The starting design is a 63-residue helical minibinder that lays its first two helices against a helix and a neighbouring strand of its target, a bacterial DUF5615 domain-containing protein. All structures and binding outcomes here are computed, and none comes from an experiment.

Target sequence: MLALYLDEDSMDQSLVAALRARGVDVITATEAGMLGRSDSEQLDYATGQGRMLYTFNRGDFYRLHTQYLTEGKSHRGIILAPQQRYSIGEQLRQILDLISVKTIEQMENNVEFIKG

Starting binder sequence: MSFEEIEELMERIARKLKEHFPKEEWEELFRQIFEQVMKRQPFDREEFEELYKRLIKKYFGDD

Here is the predicted structure of the unmutated complex.
């Protein structure tokens, strides 16, 4: 099963608890000691842990993704979600749907947009 | 990367931005990404500017 890293803006406690209740392996920026770290530091951390990064900061992380592609640098996948469009329950469902149909190989060095 | 590979990459990026970002955001984000890519490549600035104008017209024009 795909494992997640949730950045500072996406790590709602109710969402984290709900994901874990469904057996999803989740770590937050707080738990990882990554608060205040740059976007690249967080992505490299998640990558080193074998985790996809889940974020509301779609523009900055999409740009970082394109930088990695041109540099030949790897990551384990980025989930780009709209902020404030969905209840916690809908966010949970969208995450579970994505990880149920995507393989580790399909997510590696790729991004997935959650529609808003 | 060859210039052809850069063209293909930038075209994919333009399509993704148009599909997933609101109009107020995608042109600026595309410009930022394009400049980021250009800085890492040895090609002539005029070649990059022509590519940029073509992709802006193709994907972000009013048509």
């Amino acid at each position: 099963m795909l494992a997640l890293y949730l950045d500072e803006d996406s790590m709602d406690q109710s969402l984290v608890a709900a994901l874990r209740a469904r057996g999803v392996d989740v770590i937050t920026a707080t738990e990882a000691g990554m608060l205040g770290r740059s976007d690249s530091e967080q992505l490299d951390y998640a990558t080193g842990q074998g985790r996809m990064l889940y974020t509301f900061n779609r523009g900055d992380f999409y740009r970082l993704h394109t930088q990695y592609l041109t540099e030949g640098k790897s990551h384990r996948g980025i989930i780009l979600a709209p902020q404030q469009r969905y209840s916690i329950g809908e966010q949970l469902r969208q995450i579970l749907d994505l990880i149920s149909v995507k393989t580790i190989e399909q997510m590696e060095n790729n991004v997935e947009f959650i529609k808003g | 990367m060859s210039f052809e590979e850069i063209e293909e990459l930038m075209e994919r990026i333009a399509r993704k931005l148009k599909e997933h970002f609101p109009k107020e955001e995608w042109e600026e984000l595309f410009r930022q990404i394009f400049e980021q890519v250009m800085k890492r490549q040895p090609f002539d600035r005029e070649e990059f500017e022509e590519l940029y104008k073509r992709l802006i017209k193709k994907y972000f024009g009013d048509d």

On binder helix 1, I13 rests on target T66 and L17 on Y62, while H20 touches F113 and hydrogen-bonds through its own backbone to R58. Binder F21, in the following loop, lies against target R58, G59 and F113. On helix 2, L29 meets target G59 and R63, I33 covers Y62, R63 and T66, and V37 touches T70. Binder Q36 hydrogen-bonds to target T66 and the R63 backbone, and binder R40 forms a salt bridge with E71. Throughout, residues numbered 58 or higher are the target's, and lower numbers are the binder's. Each mutant is built from and compared with the incumbent, the best design so far.

Should the binder carry F21N, its predicted affinity for the target falls sharply. The phenylalanine ring spans R58, G59 and F113, whereas the small, polar asparagine only grazes R58 and F113. The H20 backbone bond to R58 and the Q36 bond to T66 also disappear. Binder E25 gains a salt bridge with R58, but this apparently cannot make up for the ring.

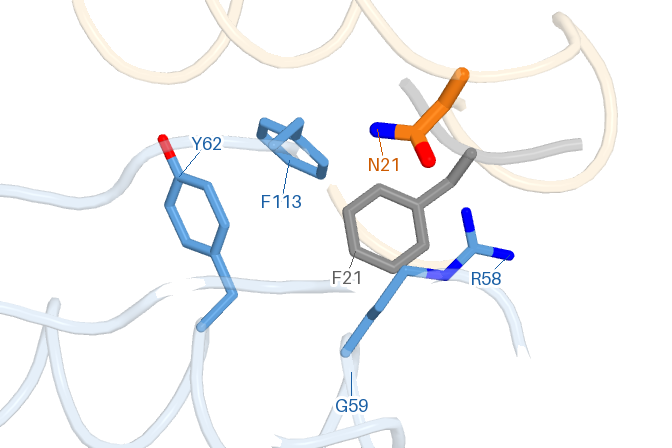
F21N is shown with target R58, G59, Y62 and F113, the old side chain in gray, the new one in orange and the target residues in blue. Here and below, any dashes link polar atoms that lie close in one sampled model; only those that persist from model to model count as bonds in the text.

With L9F and F21N together, predicted binding comes out far weaker than for the incumbent. L9, on helix 1, originally brushes L69 and T70. The mutant cannot be placed reliably on the target, so its contacts cannot be interpreted. F21N is very costly alone, which leaves the effect of L9F unknown.

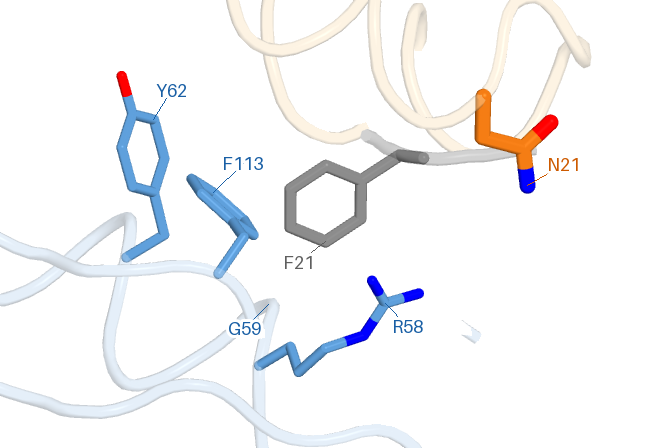
F21N is shown near target R58, G59, Y62 and F113, with the mutant overlaid on the earlier design's pose.

The computed binding outcome for H20N with I33M, taking the incumbent as the point of comparison, is a loss. Both new residues keep their predecessors' partners: N20 holds R58 and F113, and M33 lies on Y62, R63 and T66. Nearby, L29 leaves R63 and Q36 loses its bond to T66. The flexible methionine may seat helix 2 less well than branched isoleucine, but the two replacements are not separated.

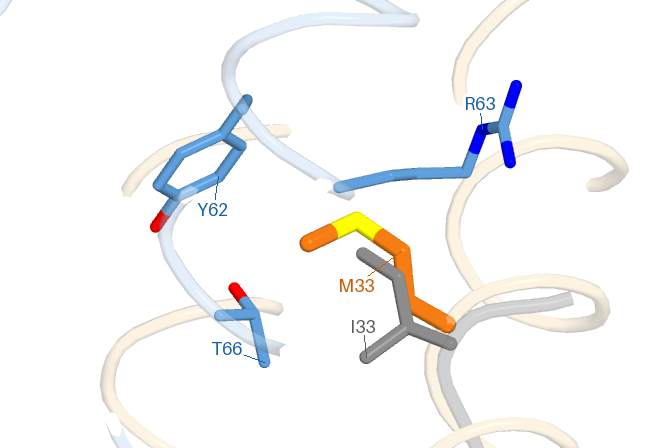
I33M is shown beside target Y62, R63 and T66.

Against the target, the Q36N mutant is predicted to perform on par with the incumbent. One methylene shorter, asparagine gives up the hydrogen bonds to T66 and the R63 backbone, along with the contact with Q67. Binder V37 also leaves T70, while Q32 gains a hydrogen bond to R63. Either that bond compensates, or the original bonds add little over bonding to water. The starting design stays in place.

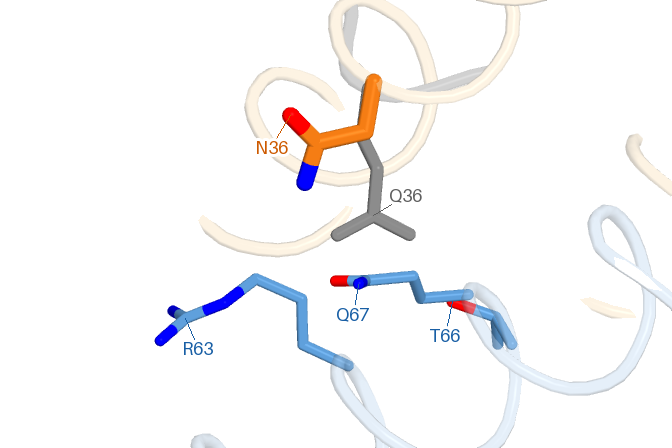
Q36N is shown with target R63, T66 and Q67.

Should the binder carry E19Y and H20V, its modelled affinity drops steeply. At this end of helix 1, Y19 turns a marginal contact with K115 into packing and a hydrogen bond. V20 still touches F113 but lacks the backbone bond to R58. Valine, which is poorly suited to helices, may shift the local backbone, although the loss cannot be assigned to either replacement alone.

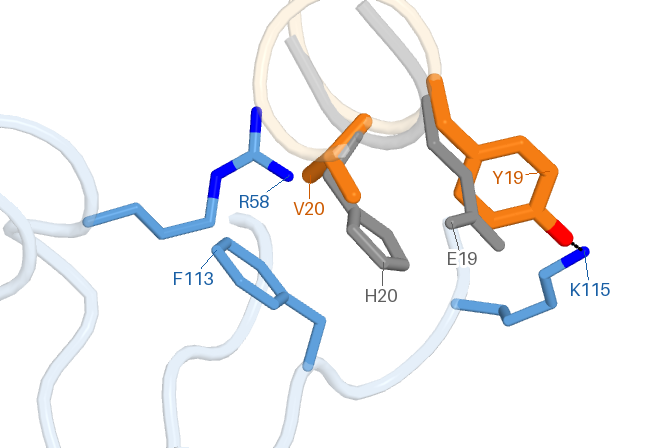
H20V and E19Y are shown with target R58, F113 and K115.

With L29E, computed binding comes out weaker than for the incumbent. On helix 2, leucine's packing against G59 and R63 is exchanged for a salt bridge with R63, and binder Q32 also engages that arginine. Glycine has no side chain and so leaves the target backbone exposed. A nonpolar cover probably suits that patch better than a carboxylate, which is costly to strip of water.

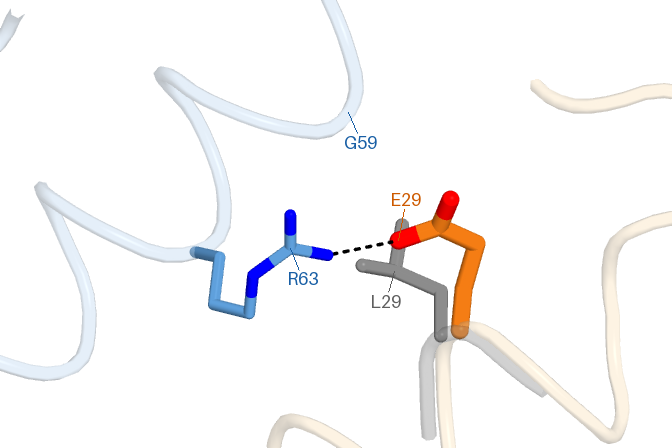
L29E is shown next to target G59 and R63.

The predicted outcome for F21L, relative to the incumbent, is a large loss. Leucine keeps F113 but no longer reaches R58 or G59, and the surrounding contacts change just as they do with F21N, including loss of the H20 backbone bond. Hydrophobicity alone therefore seems insufficient in this loop, where the reach and flat face of the ring probably matter.

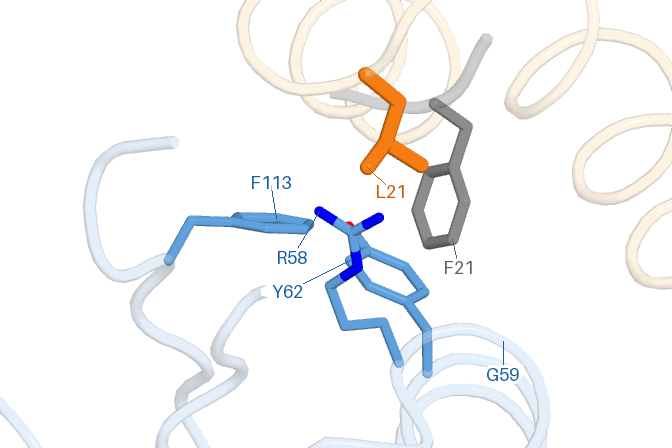
F21L is shown among target R58, G59, Y62 and F113.

Against the target, the L29A mutant is expected to perform far worse than the incumbent. Alanine makes no lasting contact where leucine meets G59 and R63, and Q36 loses its bond to the R63 backbone. Together with L29E, this suggests that side-chain bulk here supports helix 2, with glutamate a partial substitute and a methyl group too small.

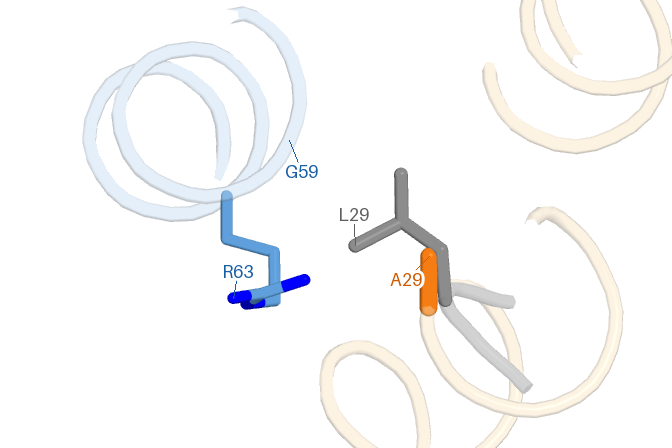
L29A is shown with target G59 and R63.

Should the binder carry L9Q, its predicted affinity falls. Glutamine, like leucine, only skims L69 and T70, so the direct contacts do not explain the result. Binder V37 does lose its contact with T70, which hints that a nonpolar residue at position 9 helps organize this end of the interface.

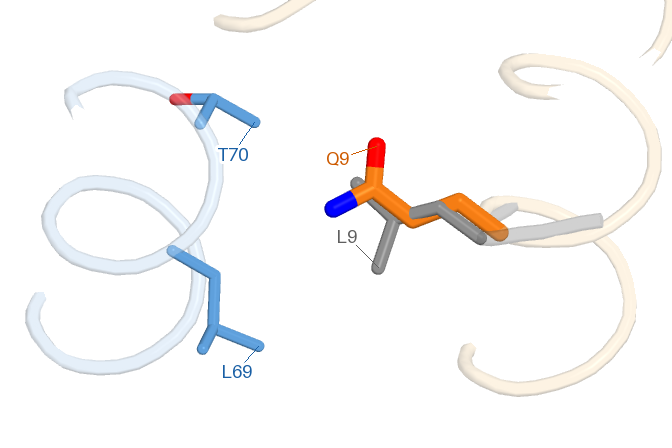
L9Q is shown near target L69 and T70.

With R40M, modelled binding comes out about equal to that of the incumbent. At the end of helix 2, methionine forfeits the salt bridge with E71 and the contact with Q67, and lies against T70 and E71. Binder F21 gains contact with Y62, and Q32 with R63. The salt bridge thus appears replaceable by other contacts, but the mutant is not carried forward.

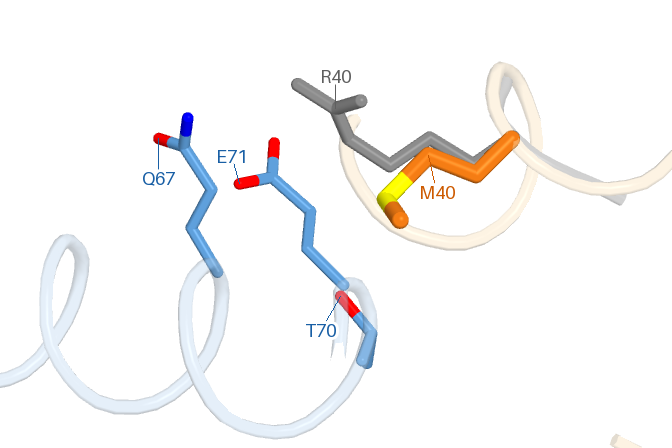
R40M is shown with target Q67, T70 and E71.

The computed binding outcome for H20N with Q36D, set against the incumbent, is a gain. N20 preserves the backbone bond to R58 and the contact with F113. D36 trades glutamine's hydrogen bonds for a salt bridge with R63 and a hydrogen bond to Q67. Binder Q32 also engages R63, while V37 leaves T70. Since the similarly sized but neutral N36 brings no gain, charge pairing is a plausible cause, though neither replacement is tested alone. Both are carried forward in the new incumbent.

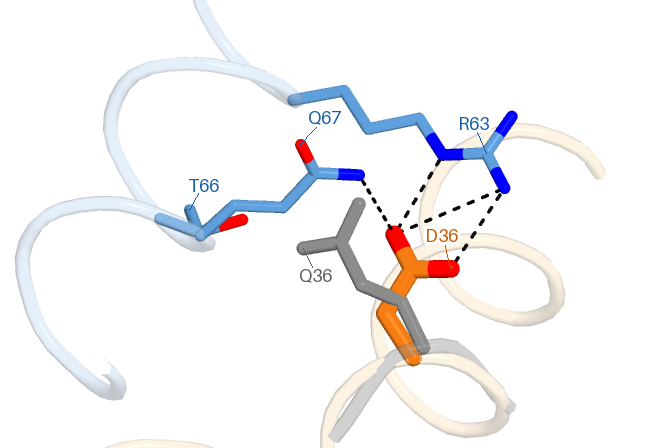
Q36D is shown beside target R63, T66 and Q67.

Against the target, the K53R mutant is predicted to perform on par with this new incumbent. Position 53 lies on helix 3, where neither lysine nor arginine keeps up any contact with the target. A replacement that conserves charge away from the interface would be expected to matter little, and it is not kept.

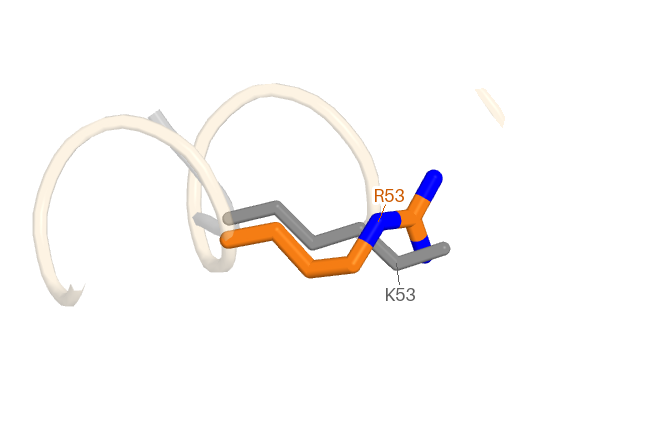
K53R is shown with no target residue close enough to be drawn.

Should the binder carry F21I and L29A, its computed affinity falls a long way. I21 retains only F113, and N20 loses its backbone bond to R58 as E25 pairs with that arginine, echoing F21N and F21L. A29 still touches G59, as leucine does in this incumbent. The contact changes point to position 21, but L29A is very damaging in the starting design and may contribute here.

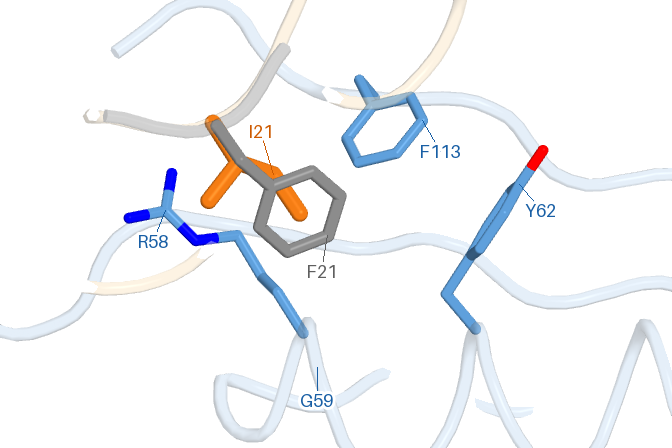
F21I is shown with target R58, G59, Y62 and F113.

With I33Q, predicted binding comes out much weaker than for the incumbent. Glutamine stays on R63 and hydrogen-bonds to T66, but isoleucine's packing against Y62 and T66 is gone, as is the D36 bond to Q67. This central site seems to need nonpolar contact with the tyrosine ring and the threonine more than it needs another polar bond.

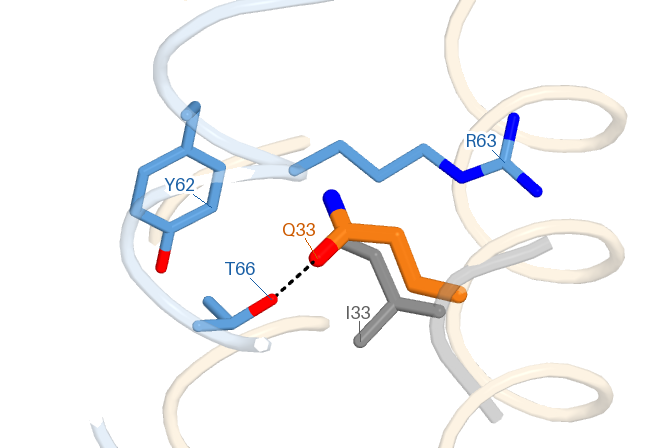
I33Q is shown against target Y62, R63 and T66.

The modelled outcome for F21Y with R40F, compared with the incumbent, is a heavy loss. Y21 keeps R58 and F113 and hydrogen-bonds to the R58 backbone, but comes away from G59. F40 has only slight contact with E71 in place of the salt bridge. Binder Q32 loses its bond to R63, although V37 regains T70. The added hydroxyl may displace the ring at position 21, and the rigid F40 may fail to pack as methionine does, but their shares are unresolved.

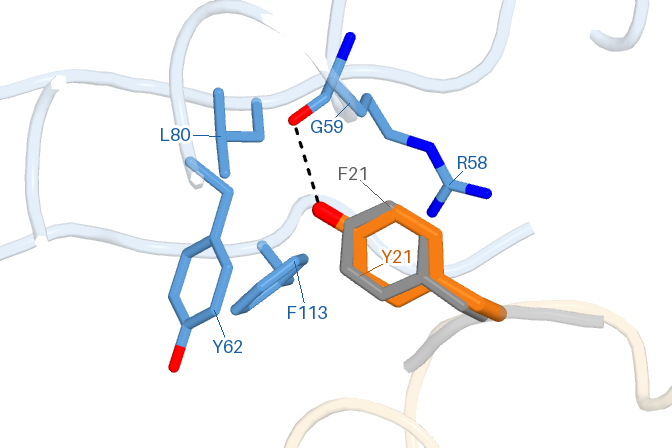
F21Y is shown among target R58, G59, Y62, L80 and F113.

Against the target, the I33W mutant is predicted to fare far worse than the incumbent. Tryptophan touches T66 and hydrogen-bonds to T70, which binder Q41 now also meets, but it abandons Y62 and R63. The indole is probably too large for the space isoleucine fills. As with I33Q, a new hydrogen bond accompanies lost packing on Y62.

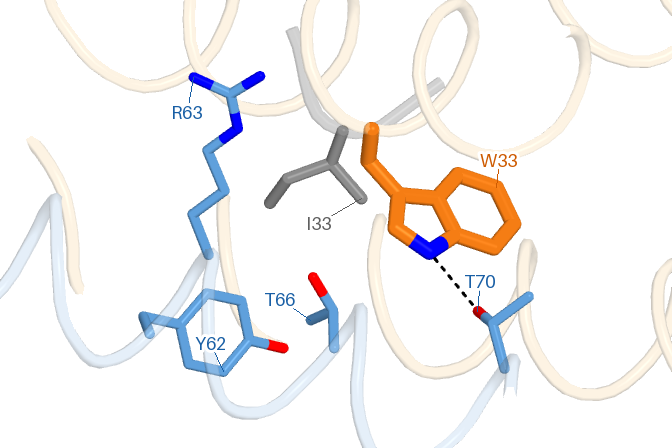
I33W is shown with target Y62, R63, T66 and T70.

Should the binder carry I13F, its predicted affinity for the target rises. Isoleucine at this helix 1 position touches only T66, whereas phenylalanine extends across T66, L69 and T70 and hydrogen-bonds through its backbone to Y62. Binder L9 now settles onto L69 and T70, and V37 onto T70. The larger ring likely fills spare room and joins these side chains into a continuous nonpolar patch. I13F is added to the incumbent.

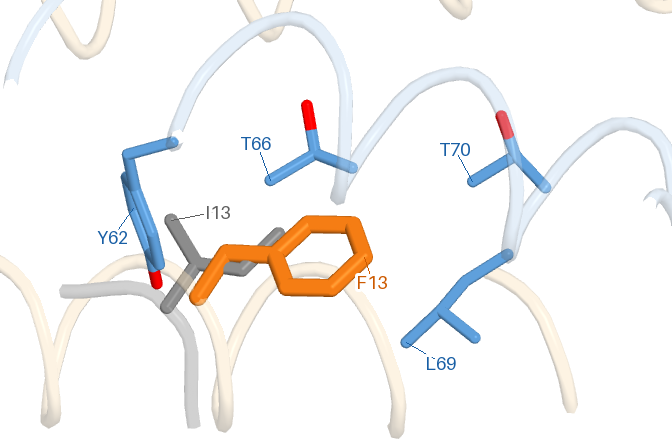
I13F is shown beside target Y62, T66, L69 and T70.

With K16Q, computed binding comes out stronger than for the incumbent. Lysine, one turn along helix 1 from F13, lies against Y62. Glutamine keeps that contact and adds a hydrogen bond to the tyrosine, while I33 loses its contact with R63. A neutral amide that can both donate and accept hydrogen bonds may suit this partly covered site better than a positive charge. K16Q is kept.

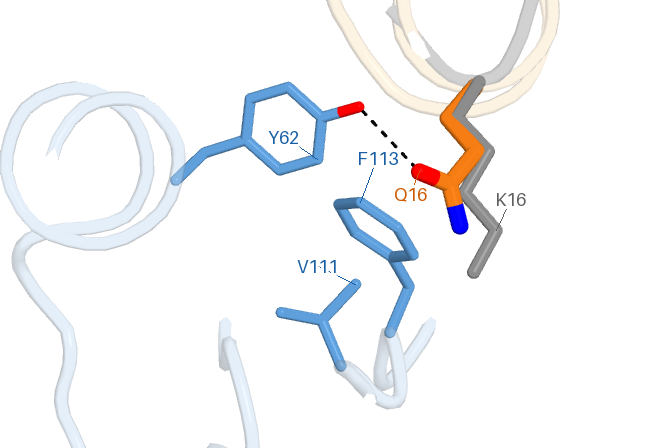
K16Q is shown with target Y62, V111 and F113.

The best design overall combines I13F, K16Q, H20N and Q36D. It is predicted to bind far better than the starting design, and its interface is modelled with confidence.

Final binder sequence: MSFEEIEELMERFARQLKENFPKEEWEELFRQIFEDVMKRQPFDREEFEELYKRLIKKYFGDD

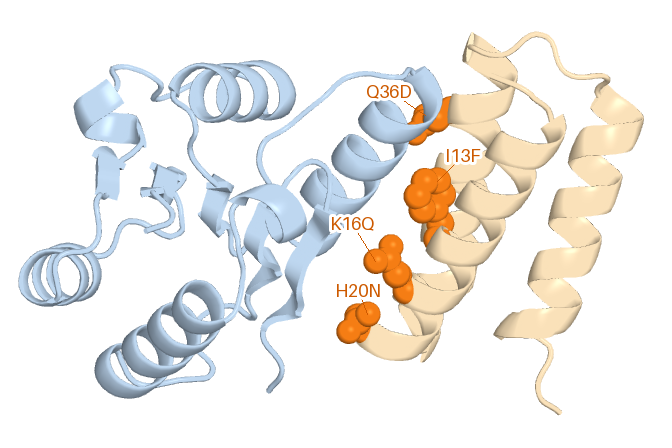
The whole final complex is shown with the target in pale blue, the binder in pale orange and the side chains that differ from the start as orange spheres.

For this target, the predictions favor closely fitted nonpolar side chains along the helix from R58 to T70 and over F113. Binder position 21 does best as phenylalanine, which in the final design lies against R58, G59, Y62 and F113. Position 33 favors a medium-sized hydrophobe, isoleucine, on Y62 and T66. Position 13 benefits from an aromatic ring over T66, L69 and T70, flanked by nonpolar L9 and V37. Leucine remains the preferred residue at position 29, although it is not among the final design's main contacts.

Around this core, the predictions favor polar groups matched to their partners: glutamine at 16 for Y62, and the jointly introduced aspartate at 36, for R63 and Q67, and asparagine at 20, which keeps the backbone bond to R58 and in the final design also bonds to K115. Position 40 accepts arginine or methionine beside E71. The changes to avoid are smaller or non-aromatic residues at 21, polar or oversized ones at 33, truncation or negative charge at 29, and glutamine at 9. At 21, 29 and 33, mutants that gain a hydrogen bond or salt bridge while giving up packing are consistently predicted to bind more weakly.